# Designing against a bacterial dehydratase: a walk through one binder

Our target was the hydroxymyristoyl-ACP dehydratase from an unclassified Brevundimonas, or possibly one domain of it. Enzymes of this family remove water from fatty acyl chains carried on a small protein.

Target sequence: MKPALSVPLDHPALPGHFPGNPLVPGVMILDLLADDWRELSPDRPLRGIRKAKFQRMLAPGEKLSVEWAEIRDDKVSFRAFVGDEILATGQFALA

The binder was a 90-residue minibinder.

Starting binder sequence: QLLELRSDGYALLAAINPNGWLLVAVGRPDPDDDDANALDVYGAIAPIGSADARITRLTGQQEDDTVIVRVELVMPDGERKLLEHRIVMQ

Backbone model:
Amino acid sequence: MKPALSVPLDHPALPGHFPGNPLVPGVMILDLLADDWRELSPDRPLRGIRKAKFQRMLAPGEKLSVEWAEIRDDKVSFRAFVGDEILATGQFALA
Amino acid sequence: QLLELRSDGYALLAAINPNGWLLVAVGRPDPDDDDANALDVYGAIAPIGSADARITRLTGQQEDDTVIVRVELVMPDGERKLLEHRIVMQ
């Protein structure tokens, strides 16, 4: 199975919005997690994302909390919650 | 500041966040979940020096467990950049 993907961003559709892309809910969560990591460990920059899964969108007004595992092999695992509900799990690769 | 594409259940997205970071993400279908939006997500994060850059093209080509993603950017001063990210989905 092989994706071959191409689309210009100057398409007249809404800038910054692509409704129906399942990665859009994850991008918002990833930005929050990345900001939290950068504040916690500014000497360990992010390089990538490895095997993340998103259970649902973060709704307006919801507060995300995160559990960071210990760094191992230049990676750090996260679990992100709203209350007791897991919204995202995955791993950042560190530079 | 989003560009996305979907093919064969895969999704591809590139975004520039307010702190001047480019995120490139690939979503791979989870065969154990019949929700088409339940994707395993892999990606690359790189600084690009400006939150005001504009993504003008996004392409991806899968080779085995790797997606080669190419991103064309226009910087605020008009400079064009072509970036390539190899994303391993393991």

Everything here, structures and outcomes alike, was computed from models of the two proteins together; nothing was measured.

The site had two characters. One was a greasy helical face, with the target's P22, L23, V24, V27 and L30, edged by the charged D31, D35 and R38. The other was a strand region running from R47 to F54, rich in positive charge.

The binder's fourth strand lay along that region. V41, G43 and I45 formed backbone hydrogen bonds with it, while the side chains of V41 and I45 sat on greasy target residues. Binder L13 and L23 covered the helix, and binder D30 and D40 formed salt bridges with the target's K53.

Each candidate was compared with the current lead, and its substitutions were carried forward only if it took over that role.

## 1. V to I at position 41

Predicted affinity for the V to I variant at position 41 went down, so the starting design stayed the current lead. This strand 4 residue had packed on the target's L23, A52 and F54. Isoleucine kept L23 and F54 and reached G26 and L30, but lost A52 and one of two backbone hydrogen bonds, the one with K51. The pose also shifted, and binder N37, Y42 and I45 each lost a contact. Those losses may have outweighed the extra greasy surface.

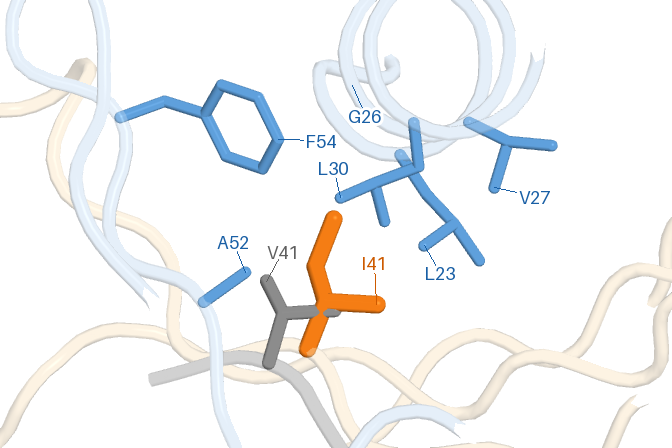
V to I at binder position 41, with the old side chain in gray, the new one in orange, and target residues L23, G26, V27, L30, A52 and F54 in blue. Dashes in these pictures mark polar contacts in a single prediction; a bond that most other predictions lack is treated as absent in the text.

## 2. L to A at position 5

In the L to A variant at position 5, predicted recognition of the target was intact, about level with the current lead, which was kept. This strand 1 residue had no steady contact with the target before or after. The pose moved a little: binder L39 gained the target's L23, and binder N19 lost its hydrogen bond to D35. With no direct role to lose, a shorter side chain was probably tolerable.

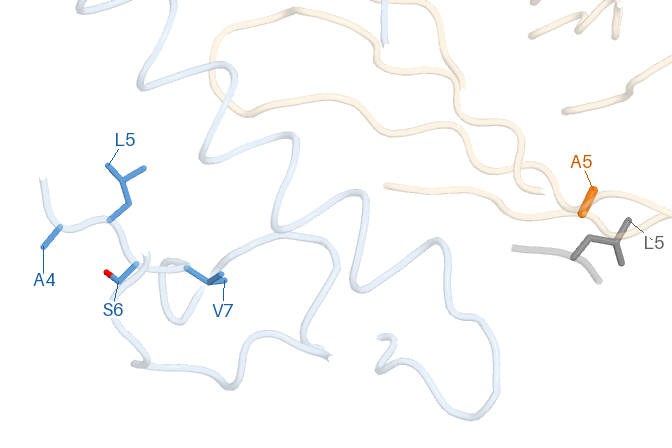
L to A at binder position 5, with target residues A4, L5, S6 and V7.

## 3. E to F at position 4

The E to F variant at position 4 was set against the current lead, and its modelled binding was found to be inferior. The lead did not change. On strand 1, E4 had made a hydrogen bond to the target's N21. Phenylalanine packed on N21 instead, and binder N19, V41 and I45 each lost a contact as the pose shifted. The likely reason is polarity: an aromatic ring cannot replace a hydrogen bond to asparagine.

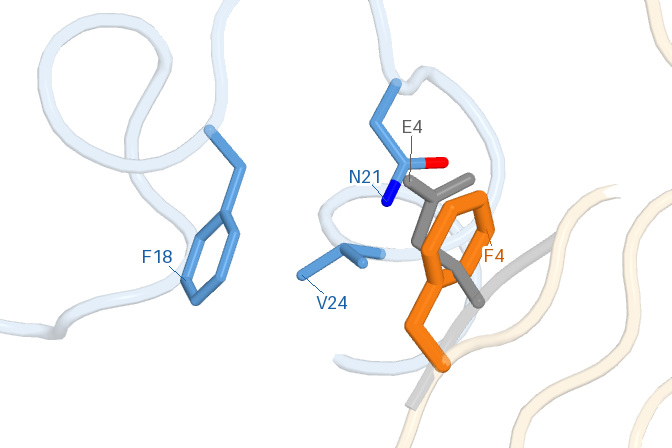
E to F at binder position 4, with target residues F18, N21 and V24.

## 4. A to K at position 38

Binding was evaluated for A to K at position 38, which was predicted to help. This candidate became the current lead, and K38 was carried forward. The loop alanine had only grazed the target's K53. Lysine packed on the target's Q55 and made a hydrogen bond to it. Binder L39 also gained L23, although N19, N37 and V41 each gave up a contact. A long polar side chain probably suited Q55 better than a short greasy one.

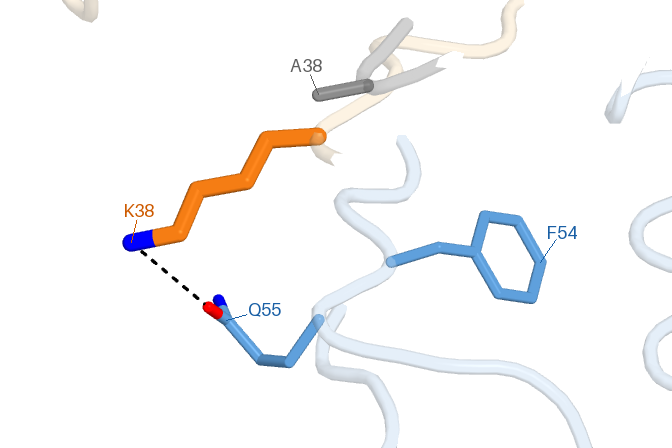
A to K at binder position 38, with the old binder laid onto the new pose and target residues F54 and Q55 drawn.

## 5. N to D at position 37

N to D at position 37 was evaluated for its effect on predicted binding to the target, and the call was neutral. K38 remained in the current lead, and D37 was not added. The loop asparagine had only brushed the target's F54, and aspartate made no steady contact at all. Elsewhere, binder R6 came to rest on the target's P22. There was little at position 37 to lose.

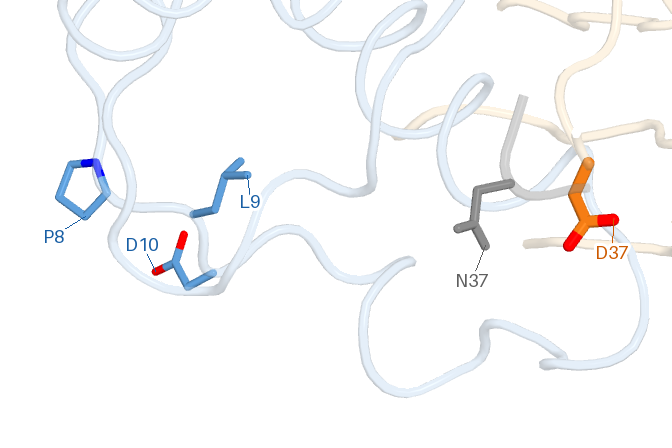
N to D at binder position 37, with target residues P8, L9 and D10.

## 6. P to Y at position 29, D to W at position 30, Q to W at position 90

This triple mutation was computed to compromise affinity for the target by a wide margin, and the current lead stood. The model could not place the variant's interface reliably, so there are no new contacts to read. Before the change, P29 touched nothing steadily, D30 held a salt bridge with the target's K53, and Q90 grazed R50. Tryptophan has no charge to offer K53, which may have mattered, but the three substitutions cannot be separated.

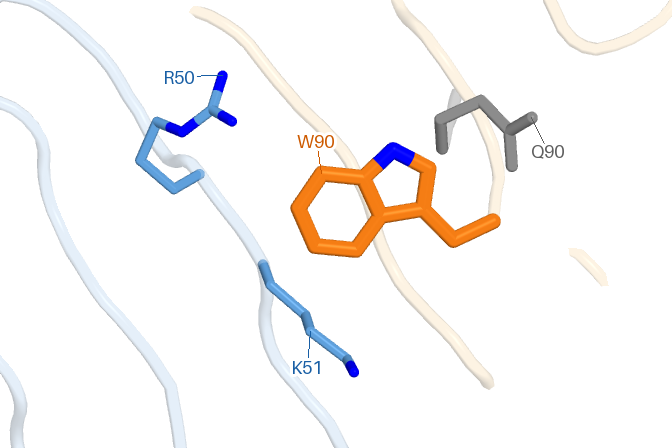
Q to W at binder position 90, with target residues R50 and K51.

## 7. N to Y at position 37

Predicted affinity for the N to Y variant at position 37 went down, and the current lead kept its asparagine. The larger aromatic side chain found new partners, packing on the target's R56 and M57, and binder N19 regained its hydrogen bond to D35. On paper that looks like a gain. The contacts do not explain the result.

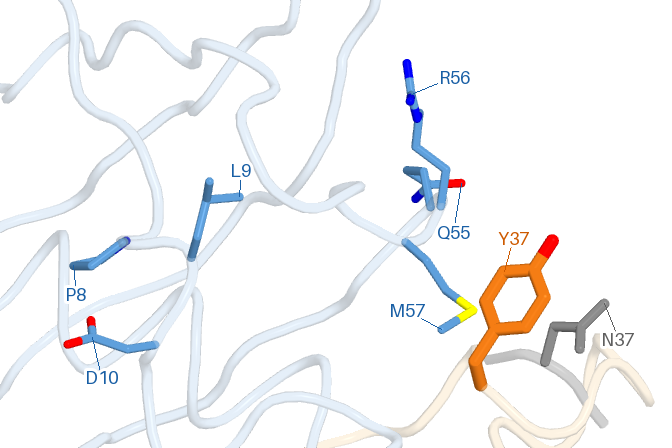
N to Y at binder position 37, with target residues P8, L9, D10, Q55, R56 and M57.

## 8. L to K at position 39, Y to V at position 42, I to Y at position 45

In this triple variant, predicted recognition of the target was far poorer, and none of the three was kept. All sat on strand 4. In the lead, L39 packed on the target's P22 and L23, Y42 on K51, and I45 on L46, R47, G48, I49 and F92. The altered interface could not be modelled with confidence. Putting a charged lysine against P22 and L23 is one plausible problem, though no single change can be blamed.

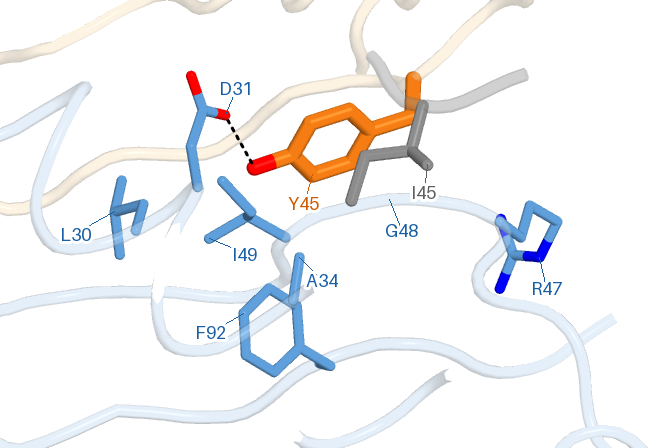
I to Y at binder position 45, with target residues L30, D31, A34, R47, G48, I49 and F92.

## 9. V to P at position 88

The V to P variant at position 88 was set against the current lead, and its predicted binding was indistinguishable. Valine therefore stayed. This strand 7 residue had barely met the target's R50, whereas proline packed on it. One modest contact at the edge was apparently too little to shift the prediction.

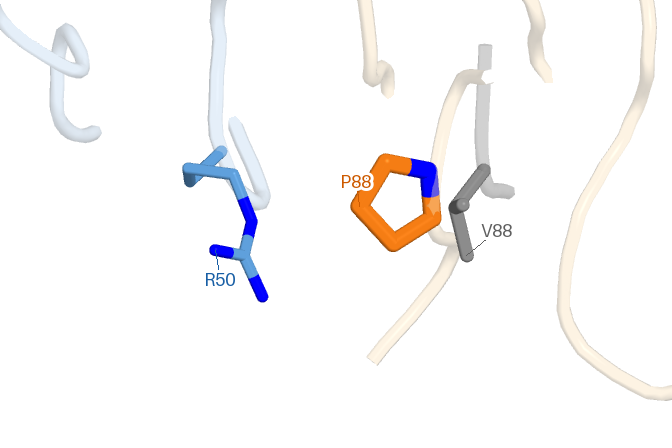
V to P at binder position 88, with target residue R50.

## 10. N to K at position 17

Binding was evaluated for N to K at position 17, which was predicted to hurt, so the lead kept N17. From strand 2, asparagine had made a hydrogen bond to the target's D31. Lysine made a salt bridge with D31 but also sat close to the target's R38. Binder L23 and I45 both lost I49, while D40 and Q90 gained contacts. Repulsion between like charges at R38 probably offset the new salt bridge.

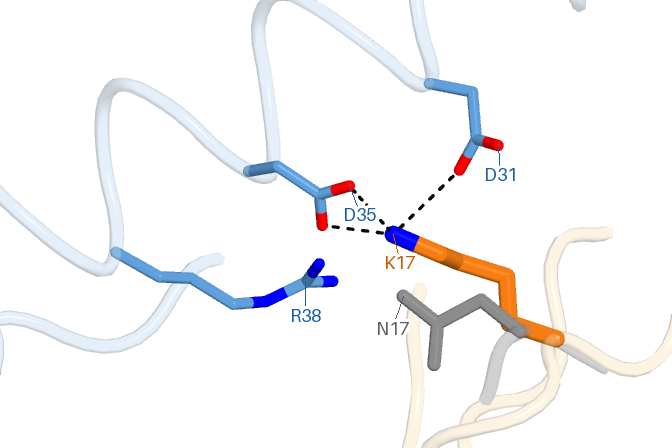
N to K at binder position 17, with target residues D31, D35 and R38.

## 11. A to P at position 36

A to P at position 36 was evaluated for its effect on predicted binding to the target, and the call was neutral. The lead carried on with alanine. Neither residue made steady contact with the target from this loop, which fits the flat result.

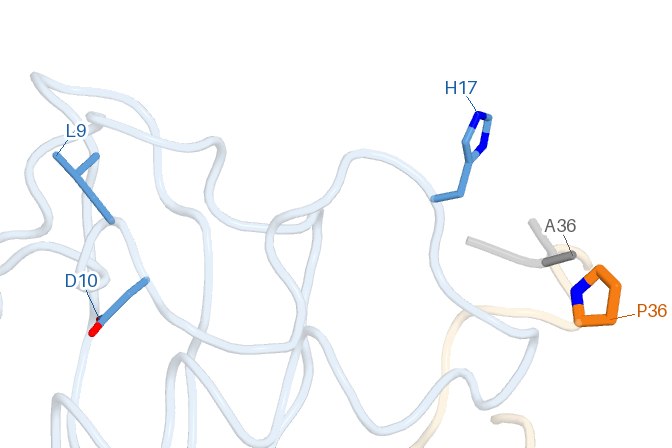
A to P at binder position 36, with target residues L9, D10 and H17.

## 12. P to V at position 29, V to W at position 41, I to G at position 45

This triple mutation was computed to compromise affinity for the target severely, and the lead was unchanged. P29 had no steady contact, but V41 packed on the target's L23 and F54, and I45 covered a broad patch from L46 to I49 plus F92. No trustworthy interface emerged for the variant. Glycine has no side chain to cover that patch, a likely contributor, but the substitutions were made together.

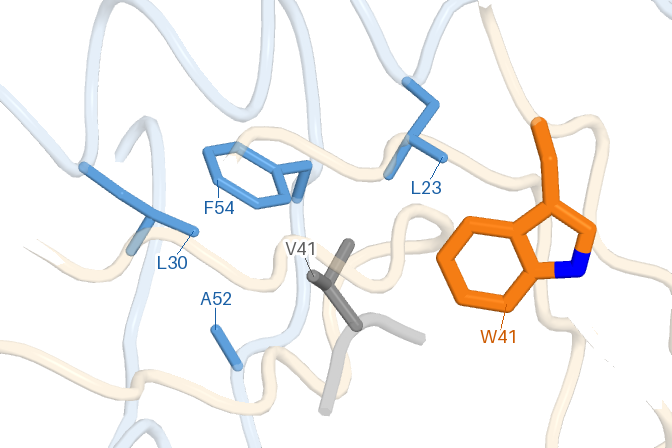
V to W at binder position 41, with the variant laid onto the earlier design's pose and target residues L23, L30, A52 and F54 drawn.

## 13. A to M at position 15, V to I at position 41, V to P at position 88

Predicted affinity for this triple variant went up. It became the current lead, carrying M15, I41 and P88 alongside K38. On strand 2, A15 had touched nothing steadily; M15 packed on the target's V27, M28 and D31. I41 packed on L23, G26, L30 and F54, with backbone hydrogen bonds to both K51 and A52. P88 packed on R50. Added greasy surface over the helix is a reasonable explanation. Still, M15 was never tried alone, and I41 had fared worse by itself in the starting design, so the credit belongs to the set.

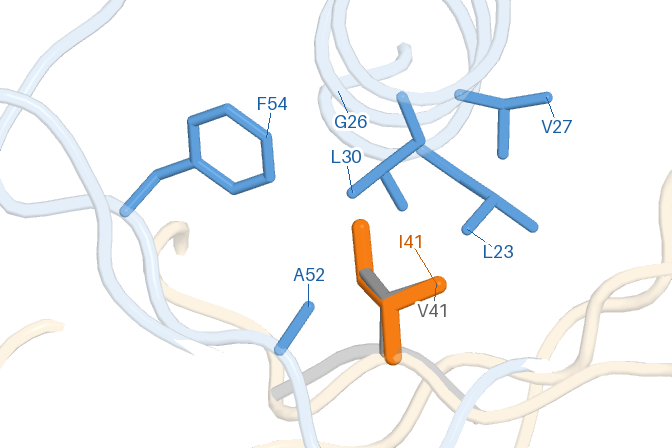
V to I at binder position 41, with target residues L23, G26, V27, L30, A52 and F54.

## 14. L to F at position 2, I to P at position 41, A to L at position 44

In this triple variant, predicted recognition of the target was far poorer, and the lead held. L2 and A44 had made only glancing contacts, while I41 combined greasy packing with two backbone hydrogen bonds. The variant's interface could not be placed reliably. Proline often disrupts strand pairing, so it is a suspect at position 41, but not an isolated one.

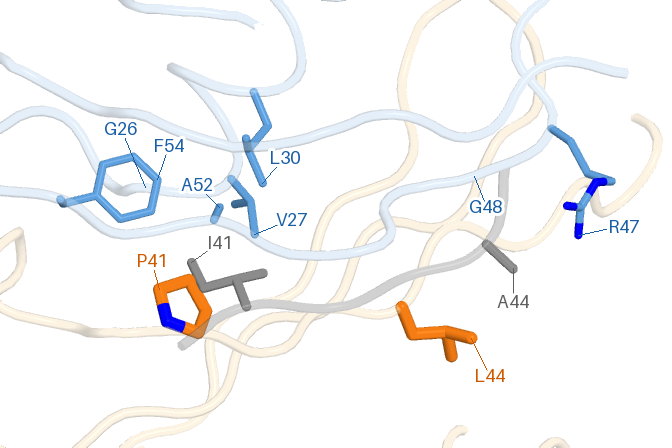
I to P at binder position 41 and A to L at position 44, with target residues G26, V27, L30, R47, G48, A52 and F54.

## 15. L to V at position 12

The L to V variant at position 12 was set against the current lead, and its predicted binding was inferior. L12 stayed. Both side chains only skimmed the target's L23, with valine also near N21. Around them, I41 and G43 each lost a backbone hydrogen bond and P88 lost R50, while E4, L39 and D40 gained contacts. That mixed ledger does not settle the cause.

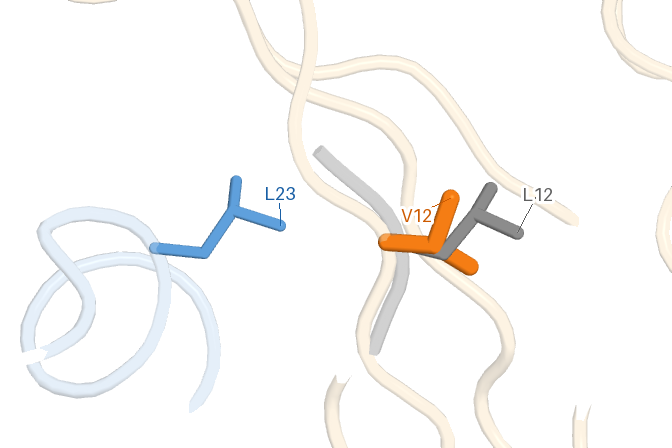
L to V at binder position 12, with target residue L23.

## 16. D to Q at position 30, K to H at position 38, Y to T at position 42

Binding was evaluated for this trio, which was predicted to hurt badly, and the lead was retained. Q30 merely grazed the target's K53, where D30 had held a salt bridge. H38 brushed F54 and Q55, much as K38 now did in the lead. T42 swapped packing on K51 for a hydrogen bond to the backbone of R50. Binder L13, L23 and L39 also lost greasy or helix contacts. The missing negative charge opposite K53 may be part of the story.

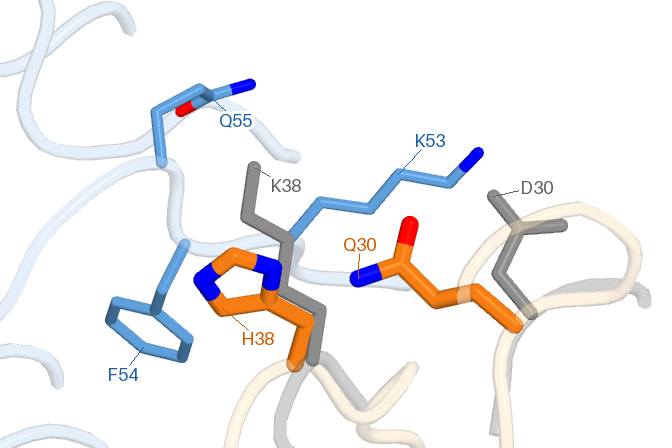
D to Q at binder position 30 and K to H at position 38, with target residues K53, F54 and Q55.

## 17. L to V at position 23, L to F at position 39, I to R at position 41

This trio was evaluated for its effect on predicted binding to the target, and the call was strongly unfavorable. The lead kept all three original residues. L23 had packed on the target's V27 and D31, L39 on P22 and L23, and I41 on its greasy pocket. No dependable interface was modelled. A charged arginine would suit that pocket poorly, though its share of the damage is unknown.

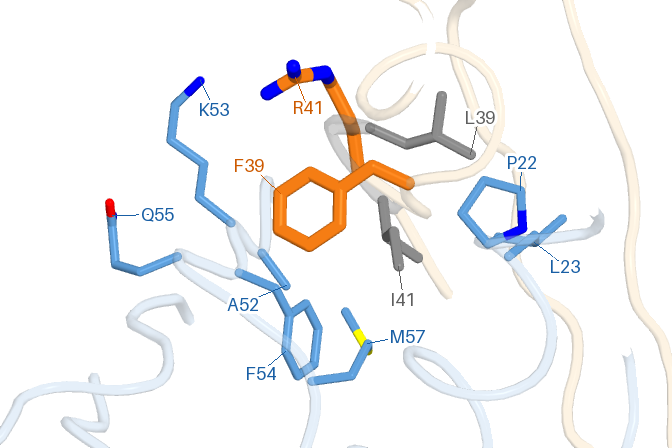
L to F at binder position 39 and I to R at position 41, with the variant laid onto the earlier design's pose and target residues P22, L23, A52, K53, F54, Q55 and M57 drawn.

## 18. W to Y at position 21

The W to Y mutation at position 21 was computed to spare affinity for the target, and the lead kept its tryptophan. On strand 3, both side chains packed on the target's R38. Some neighboring contacts came and others went. Both residues are aromatic, which probably explains why either could serve against R38.

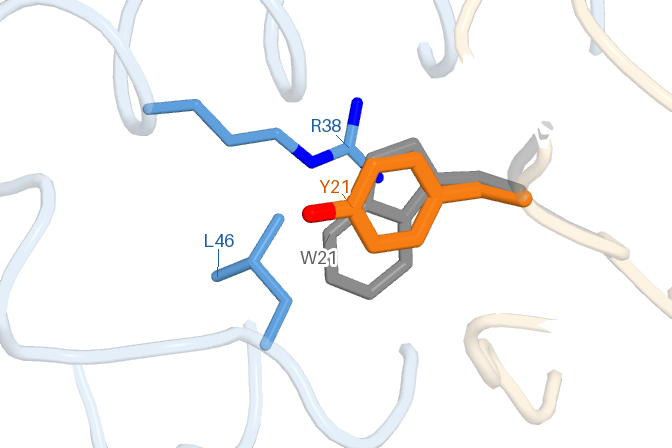
W to Y at binder position 21, with target residues R38 and L46.

## 19. K to R at position 81

Predicted affinity for the K to R variant at position 81 stayed the same, and the lead was not replaced. Neither side chain made steady contact with the target from strand 7, and the positive charge was preserved. Binder G43 lost its backbone hydrogen bond to R50, with no visible effect on the prediction.

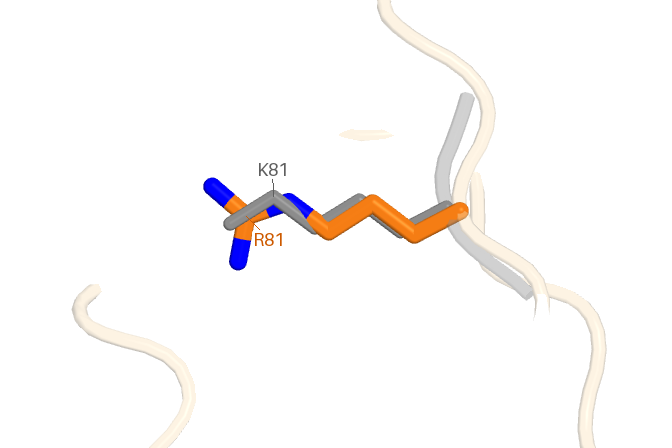
K to R at binder position 81, where no target residue is close enough to be drawn.

## The design that came through

The overall best was candidate 13, which differs from the start by M15, K38, I41 and P88. Its predicted binding was far better than the starting design's.

Final binder sequence: QLLELRSDGYALLAMINPNGWLLVAVGRPDPDDDDANKLDIYGAIAPIGSADARITRLTGQQEDDTVIVRVELVMPDGERKLLEHRIPMQ

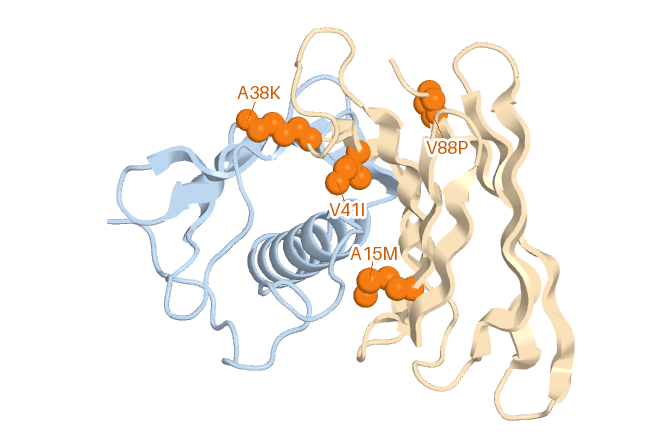
The whole final complex, with the target in pale blue, the binder in pale orange, and the side chains that differ from the start as orange spheres.

## What this target wants from a binder

The predictions favor greasy side chains over the target's helix and its neighboring strand. Leucine at 13, 23 and 39, and isoleucine at 45, carried much of that surface. Position 41 wants valine or isoleucine, with the better choice depending on its surroundings. Methionine at 15 looks useful, though it was tested only in company. Polar, charged, aromatic or missing side chains at 39, 41 or 45 appeared only in groups that failed, so caution is sensible but individual blame is unproven.

Around the edge, polarity matters. Position 4 favors glutamate facing N21 over phenylalanine. Position 17 favors neutral asparagine near D31, because lysine also meets R38. Acids at 30 and 40 suit K53; replacements at 30 failed only in groups, and 40 was never varied. Lysine at 38 helped on its own, even though its hold on Q55 loosened in later models. An aromatic at 21 suits R38.

Avoid tyrosine at 37, and keep leucine at 12, even though the contacts explain neither preference. Positions 5, 36 and 81 offered little leverage.